# Side-chain replacements in a minibinder against a DUF1795 protein

The starting design was a 94-residue minibinder that lay against a DUF1795 domain-containing protein from Acetobacteraceae through its first strand and second helix.

Target sequence: MTSVANDDSSSTFLFNEGSLPADVPGTWEDQTLNVLRIRGDEEKAASLVISRDILPVGVSIPDYLESELTRLKDNLPDFELKARLPVDWADGSGEALLTRWTSEEGSMDQITTCRSAGDRRILIFTATHATPMPSGTYRTLMSIISGFRPRSPARTTN

Starting binder sequence: EIVVIYIQIAFFDDDDGGDISSFSVSVSFDLDDLDDDNAEDFLEEIFERLERAFRNNSGPSSFDDFDPDDLLLLKTIFLQILFVFLRIKRRLEQ

In silico complex, binder last:
Amino acid sequence: MTSVANDDSSSTFLFNEGSLPADVPGTWEDQTLNVLRIRGDEEKAASLVISRDILPVGVSIPDYLESELTRLKDNLPDFELKARLPVDWADGSGEALLTRWTSEEGSMDQITTCRSAGDRRILIFTATHATPMPSGTYRTLMSIISGFRPRSPARTTN
Amino acid sequence: EIVVIYIQIAFFDDDDGGDISSFSVSVSFDLDDLDDDNAEDFLEEIFERLERAFRNNSGPSSFDDFDPDDLLLLKTIFLQILFVFLRIKRRLEQ
Repeated sequence: MTSVANDDSSSTFLFNEGSLPADVPGTWEDQTLNVLRIRGDEEKAASLVISRDILPVGVSIPDYLESELTRLKDNLPDFELKARLPVDWADGSGEALLTRWTSEEGSMDQITTCRSAGDRRILIFTATHATPMPSGTYRTLMSIISGFRPRSPARTTN
Repeated sequence: EIVVIYIQIAFFDDDDGGDISSFSVSVSFDLDDLDDDNAEDFLEEIFERLERAFRNNSGPSSFDDFDPDDLLLLKTIFLQILFVFLRIKRRLEQ
């Protein structure tokens, strides 16, 4: 039996430690954003945000990513799609969007990609670094994202 | 039926030399109560809590001003929370 002990991991980030008490009748929808600051050899840090959504029936992951691209275009000043690149997941393949946009705090480079998390759940990965993102930072971020592994059940039955 | 949306920002920063900074900020709301005004109130509350959490994790030598990396991160998190609300709204309008 493997127990989850997420208090003591200094190099591993654990999600969804358990259930919350119901404060109201009904069901809970988990919209947790997991935010990791990623420090490399560069002066500036990168970040990775993992967010969640539900894939509409009949919508493919590539279709969903295109809708996310539209959202970015519609909401981000000076938005530019720089490239589309493959993502090699452990259990499949996907596409990442390399983008740039500018806020009053400065220009940012981002990597956006998404994948299925089963049962029409989607994980959306958004990595960010101040413009320009160094090639070493890009490779590190892509390695982290593509290294995603779905959690194995702590027990094998039932 | 009541659906409660739980938004938690779970931040992790393994800051050099084994100092771990981690915290979370959370809000919840009944999906039926969501409108544009409530969404703005929730966003503002979350942002204020995030700003305070980042200030508490800054070193004592910091002024009240954030460094540029922290400002960009806060902006990024804020936009991602905004996108959560926009995705939920799109879902309800279908």

The binder's strand made backbone hydrogen bonds along target residues T27 to R37. Its helix covered target V35, L76, W101 and their neighbours, with salt bridges at either end. All structures and binding effects described here were computed, not measured. Each design was compared with the parent sequence, the best so far, and its replacements were carried forward only if it improved on that parent. Replacements always refer to the binder.

## Q8N+R90E

Binder Q8, in the strand, rested on target T32 and paired through its backbone with target L33. Binder R90, late in the helix, lay near the like charge of target R71. Q8N+R90E yielded a binder predicted to grip the target about as firmly as the parent sequence. The shorter N8 kept the same contacts and E90 formed a salt bridge with target R71, but this apparently favorable pairing brought no net gain.

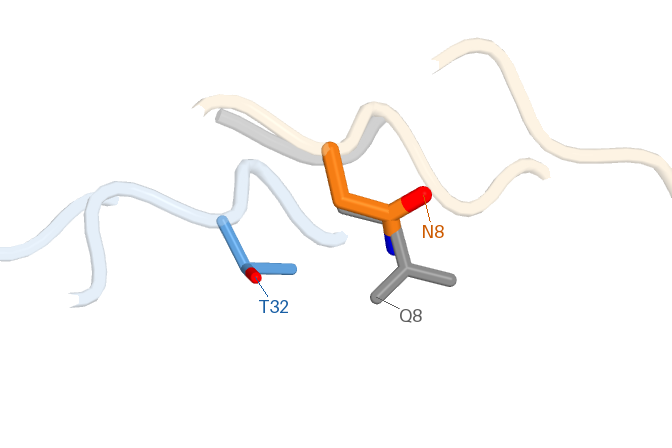
Q8N beside target T32, with the old side chain gray, the new one orange and target residues blue. In every panel, a dashed line is a polar contact in that particular model; the text counts only contacts that most of the models share.

## I2A+D69S

Binder I2 made a backbone hydrogen bond with target T27, while binder D69, in the helix, grazed target R37 and E43 to A45. The variant was classed by the model as affinity-lowering. A2 lost the hydrogen bond, and S69 only brushed target A45. The small alanine may have anchored the strand end poorly, although the lost aspartate charge could also have mattered.

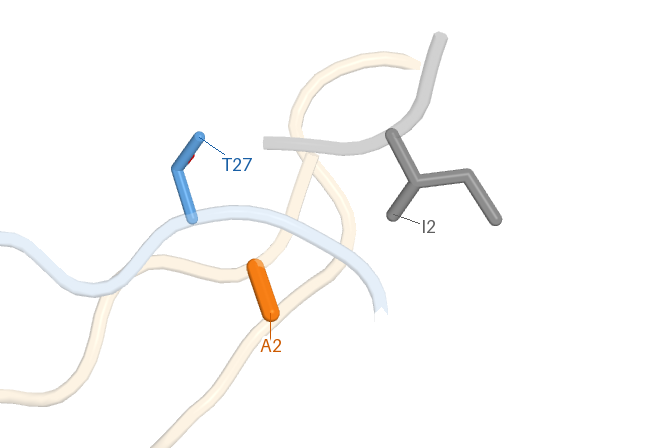
I2A near target T27, with the old binder overlaid on the new pose.

## I2M+D15L

Binder I2 held the start of the strand to target T27, and binder D15 had marginal contact with target R39. Predicted binding after I2M+D15L was on par with that of the parent sequence. M2 preserved the backbone bond and L15 remained peripheral, which probably explains the tolerance.

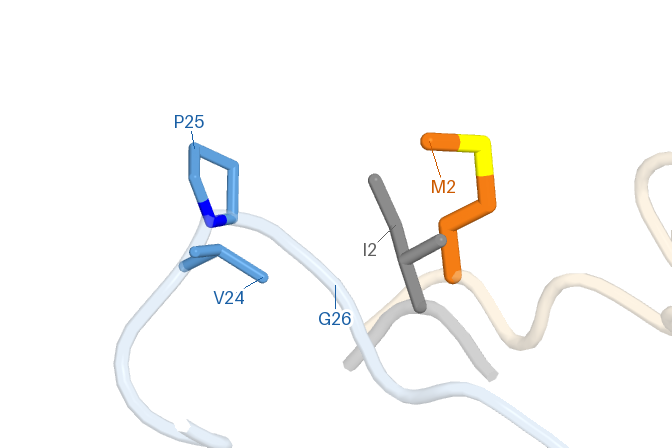
I2M with target V24, P25 and G26.

## K75D+R90Y

In the binder helix, K75 formed a salt bridge with target E105, and R90 faced target R71. The model suggested that K75D+R90Y left recognition of the target essentially unchanged. D75 gave up the bridge, while Y90 settled against target S67. Either the bridge contributed little or relief of the repulsion between arginines offset its loss.

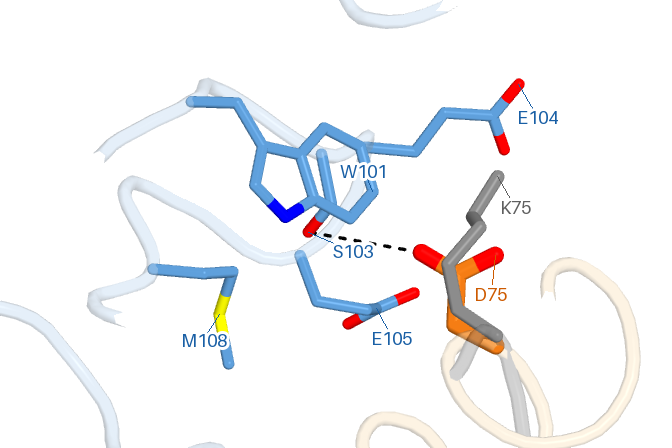
K75D among target W101, S103, E104, E105 and M108.

## Q8L+F11S

Binder Q8 lay against target T32, and binder F11, further along the strand, covered target V35 and R37. Q8L+F11S was predicted to be detrimental to binding. L8 met target F15, and S11 lost contact with target V35. The strand also slipped in register, meaning that its backbone changed partners: binder V4 left target T27 and bonded to target Q31. Losing an aromatic cover for valine, or a polar partner for threonine, may have favored the slip.

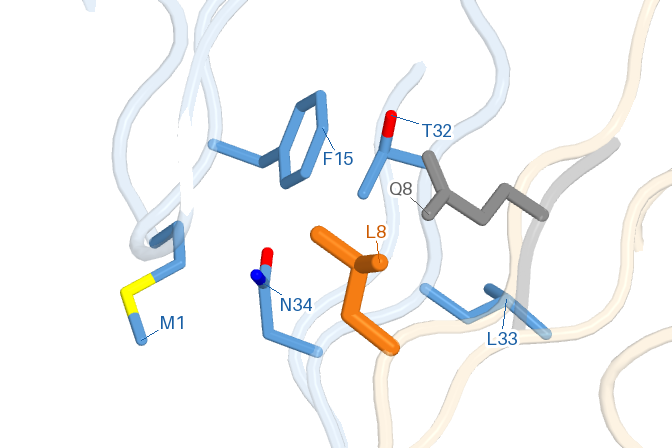
Q8L with target M1, F15, T32, L33 and N34, the old binder overlaid on the new pose.

## D69E+K75H

Binder D69 sat loosely beside target R37, and binder K75 paired with target E105. D69E+K75H yielded a binder expected to grip far less firmly than the parent sequence. The longer E69 gained a salt bridge with target R37, H75 lost the one with target E105, and the strand slipped, taking binder Y6 off target W28. Because K75D had shed the same bridge without net cost, that loss alone seemed an insufficient explanation. The local contacts did not explain the slip.

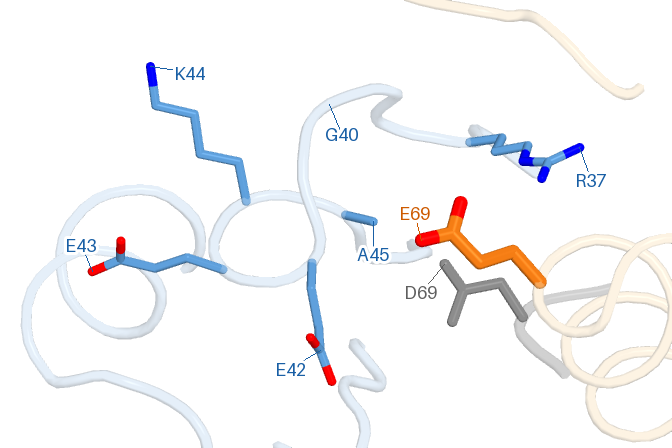
D69E with target R37, G40 and E42 to A45.

## D15H+D70E

Binder D15 skimmed target R39, whereas binder D70, in the helix, formed a salt bridge with target R37. The variant was predicted to be affinity-lowering. H15 made no stable contact, E70 lost the bridge, and the strand shifted. Since position 15 had accepted leucine, D70E was the likelier cause: glutamate kept the charge, but its extra length may have misplaced it.

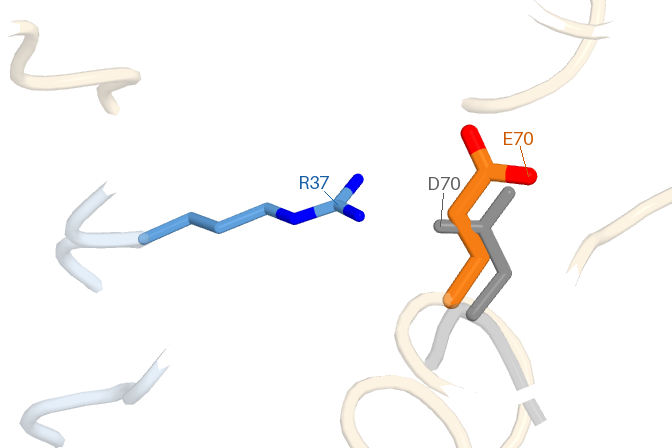
D70E beside target R37.

## P68K+L79F

In the binder helix, P68 had no stable target contact, and L79 lay against target L76 and W101. Modelled binding after P68K+L79F was better than that of the parent sequence, and this design became the new parent. F79 kept both partners, while K68 only grazed target E105. The larger aromatic ring plausibly filled this hydrophobic patch better, though removing proline could also have eased the helix geometry. The two replacements were never tested apart.

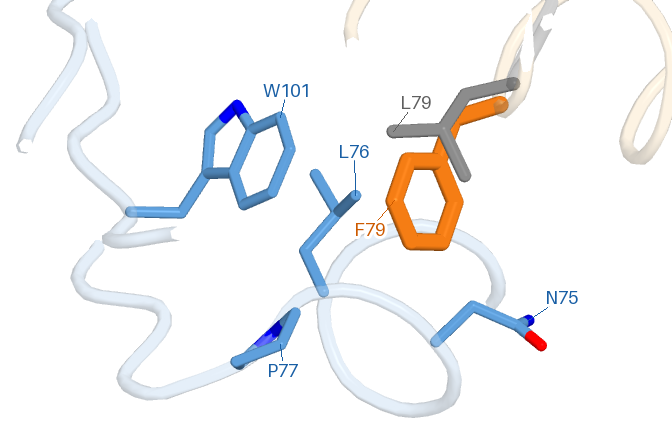
L79F with target N75, L76, P77 and W101.

## I2M+R90E

Binder I2 still bonded to target T27, and binder R90 still lay near target R71. The model suggested that I2M+R90E enhanced recognition of the target, so both replacements joined the parent sequence. M2 retained the backbone bond, and E90 turned a repulsion into a salt bridge with target R71. That bridge was the clearest chemical gain, but each replacement had earlier appeared in a neutral pair, so the benefit may have depended on context and could not be assigned to either.

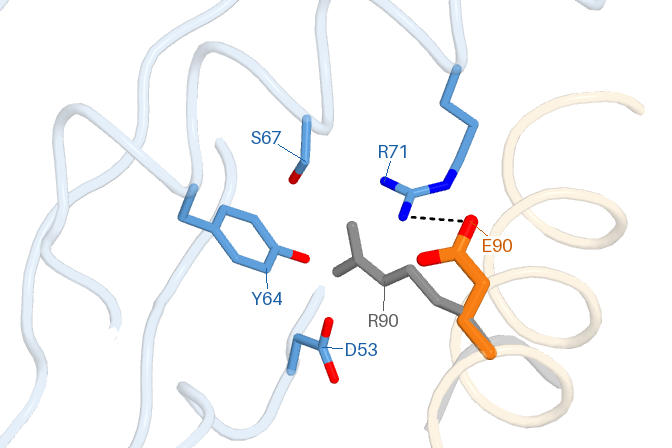
R90E with target D53, Y64, S67 and R71.

## Y6N+L73F

Binder Y6 nestled against target F13 and W28, with backbone bonds to target E29 and Q31. Binder L73, in the helix, lightly touched target V35, R37 and S47. Y6N+L73F was predicted to be detrimental relative to the parent sequence. F73 engaged those neighbours more fully, but N6 moved to target T32 and L33 as the strand slipped. The tyrosine ring had probably helped fix the register through aromatic packing, which asparagine could not supply.

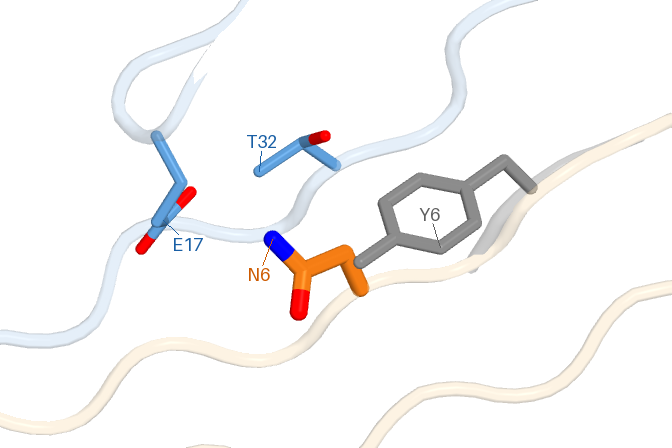
Y6N with target E17 and T32, the old binder overlaid on the new pose.

## L71K+L86V

In the helix, binder L71 leaned on target E105, and binder L86 on target R71. L71K+L86V yielded a binder with about the same predicted grip as the parent sequence. Both new side chains kept those partners, and binder K71 formed no salt bridge. Contact with these long, charged target residues apparently did not require leucine.

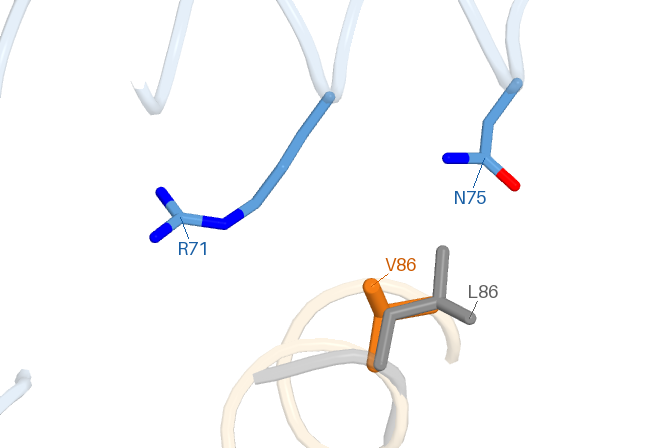
L86V beside target R71 and N75.

## Y6N+F11Y

Binder Y6 rested on target F13 and W28, and binder F11 on target V35 and R37. The model marked this variant as affinity-lowering. N6 again moved to target T32 and L33, and Y11 contacted target R37 but not V35. The recurrence of the slip with a different accompanying replacement pointed toward Y6N.

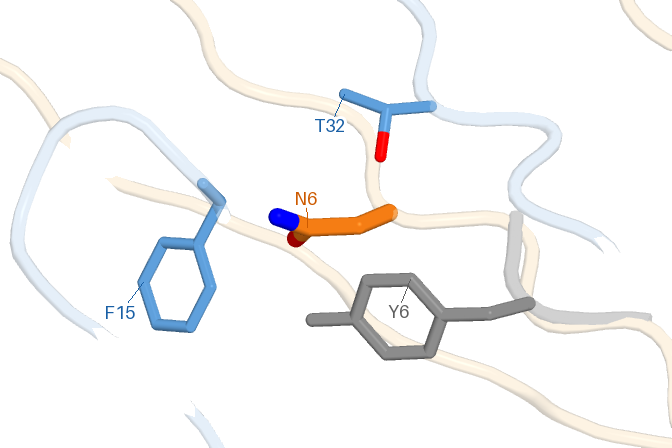
Y6N with target F15 and T32, the old binder overlaid on the new pose.

## Y6N+K75T

Binder Y6 adjoined target F13 and W28, while binder K75, in the current parent, lay along target W101 and S103. Computed binding after Y6N+K75T was worse than that of the parent sequence. The shorter T75 touched target M108 instead, and N6 took up the same displaced position. Loss of the tyrosine was the probable common cause, although a cost from K75T could not be excluded.

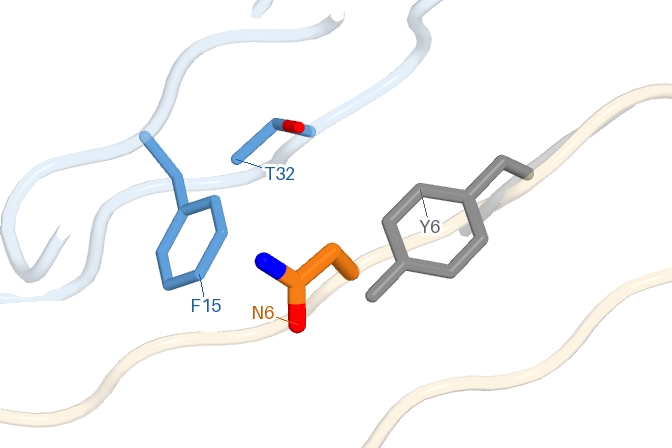
Y6N near target F15 and T32, with the old binder overlaid on the new pose.

## Q8N+F11Y

Binder Q8 now hydrogen-bonded to target T32, and binder F11 covered target V35 and R37. The model suggested that Q8N+F11Y did not appreciably affect recognition. N8 lost that hydrogen bond but stayed against target T32 and paired with target L33, while Y11 kept contact with target V35. Retaining an amide and an aromatic ring seemed sufficient, which further implicated Y6N in the Y6N+F11Y result.

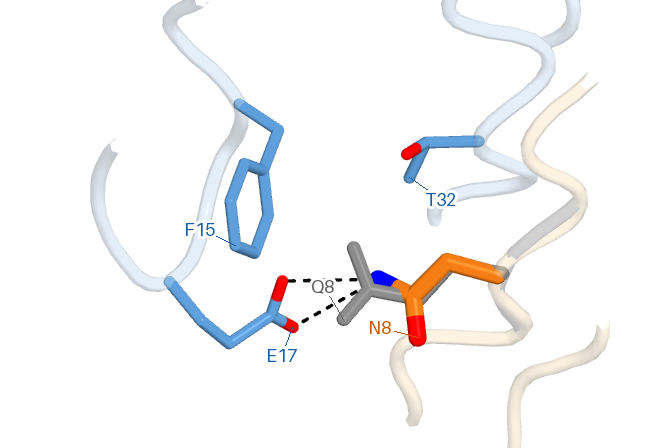
Q8N with target F15, E17 and T32.

## F12E+R87G

Binder F12 made backbone bonds with target V35 and R37. Binder R87, in the helix, lay against target D53 and R71, hydrogen-bonded to target Y64 and formed a salt bridge with target E68. F12E+R87G was predicted to be strongly detrimental to binding. Neither new residue held a stable target contact, and the binder shifted its pose. Glycine removed the arginine's polar network and may have loosened the helix, while glutamate may have suited the strand less well than phenylalanine. Their contributions could not be separated.

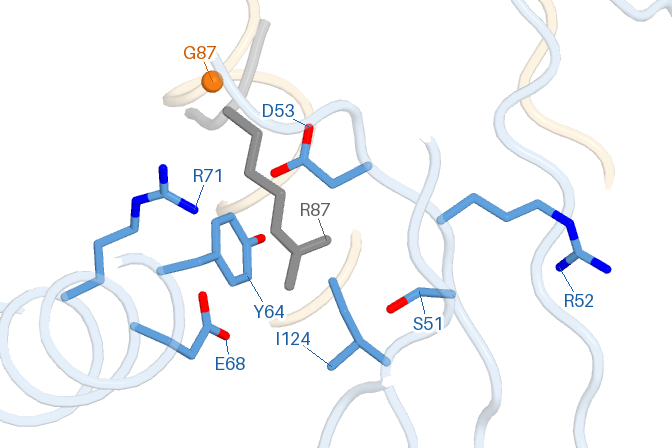
R87G with target S51, R52, D53, Y64, E68, R71 and I124.

## The resulting binder

The best design carried I2M+P68K+L79F+R90E. Its interface was modelled with confidence, and it was predicted to bind better than the starting design.

Final binder sequence: EMVVIYIQIAFFDDDDGGDISSFSVSVSFDLDDLDDDNAEDFLEEIFERLERAFRNNSGPSSFDDFDKDDLLLLKTIFFQILFVFLRIKERLEQ

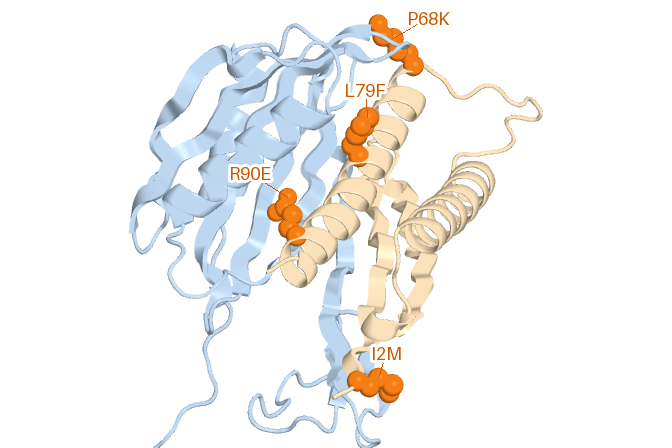
The final complex, with the target pale blue, the binder pale orange and side chains that differ from the start shown as orange spheres.

## What the target favored

The predictions favored a strand held in register along target T27 to R37. Its best-supported side-chain anchor was aromatic binder Y6, against target F13 and W28. Binder position 2 accepted isoleucine or methionine, position 8 glutamine or asparagine, and position 11 phenylalanine or tyrosine, while F12 bonded the far end through its backbone.

On the helix, the predictions favored a hydrophobic centre, with binder F79 against target L76 and W101, flanked by binder L72, I77, F83 and V84, which were never varied. Complementary charges bordered it: binder D70 with target R37, binder R87 with target E68, binder E90 with target R71, and binder R91 with target E29 and D53. Binder positions 71 and 86 tolerated change.

The chief thing to avoid was a slipped strand, which always accompanied weaker predicted binding, even when new contacts formed. Y6N was the most consistently disfavored replacement. Pairs that shrank binder positions 2 or 11, altered D69, lengthened D70, or replaced F12 and R87 were also disfavored, though the evidence against each individual replacement was weaker.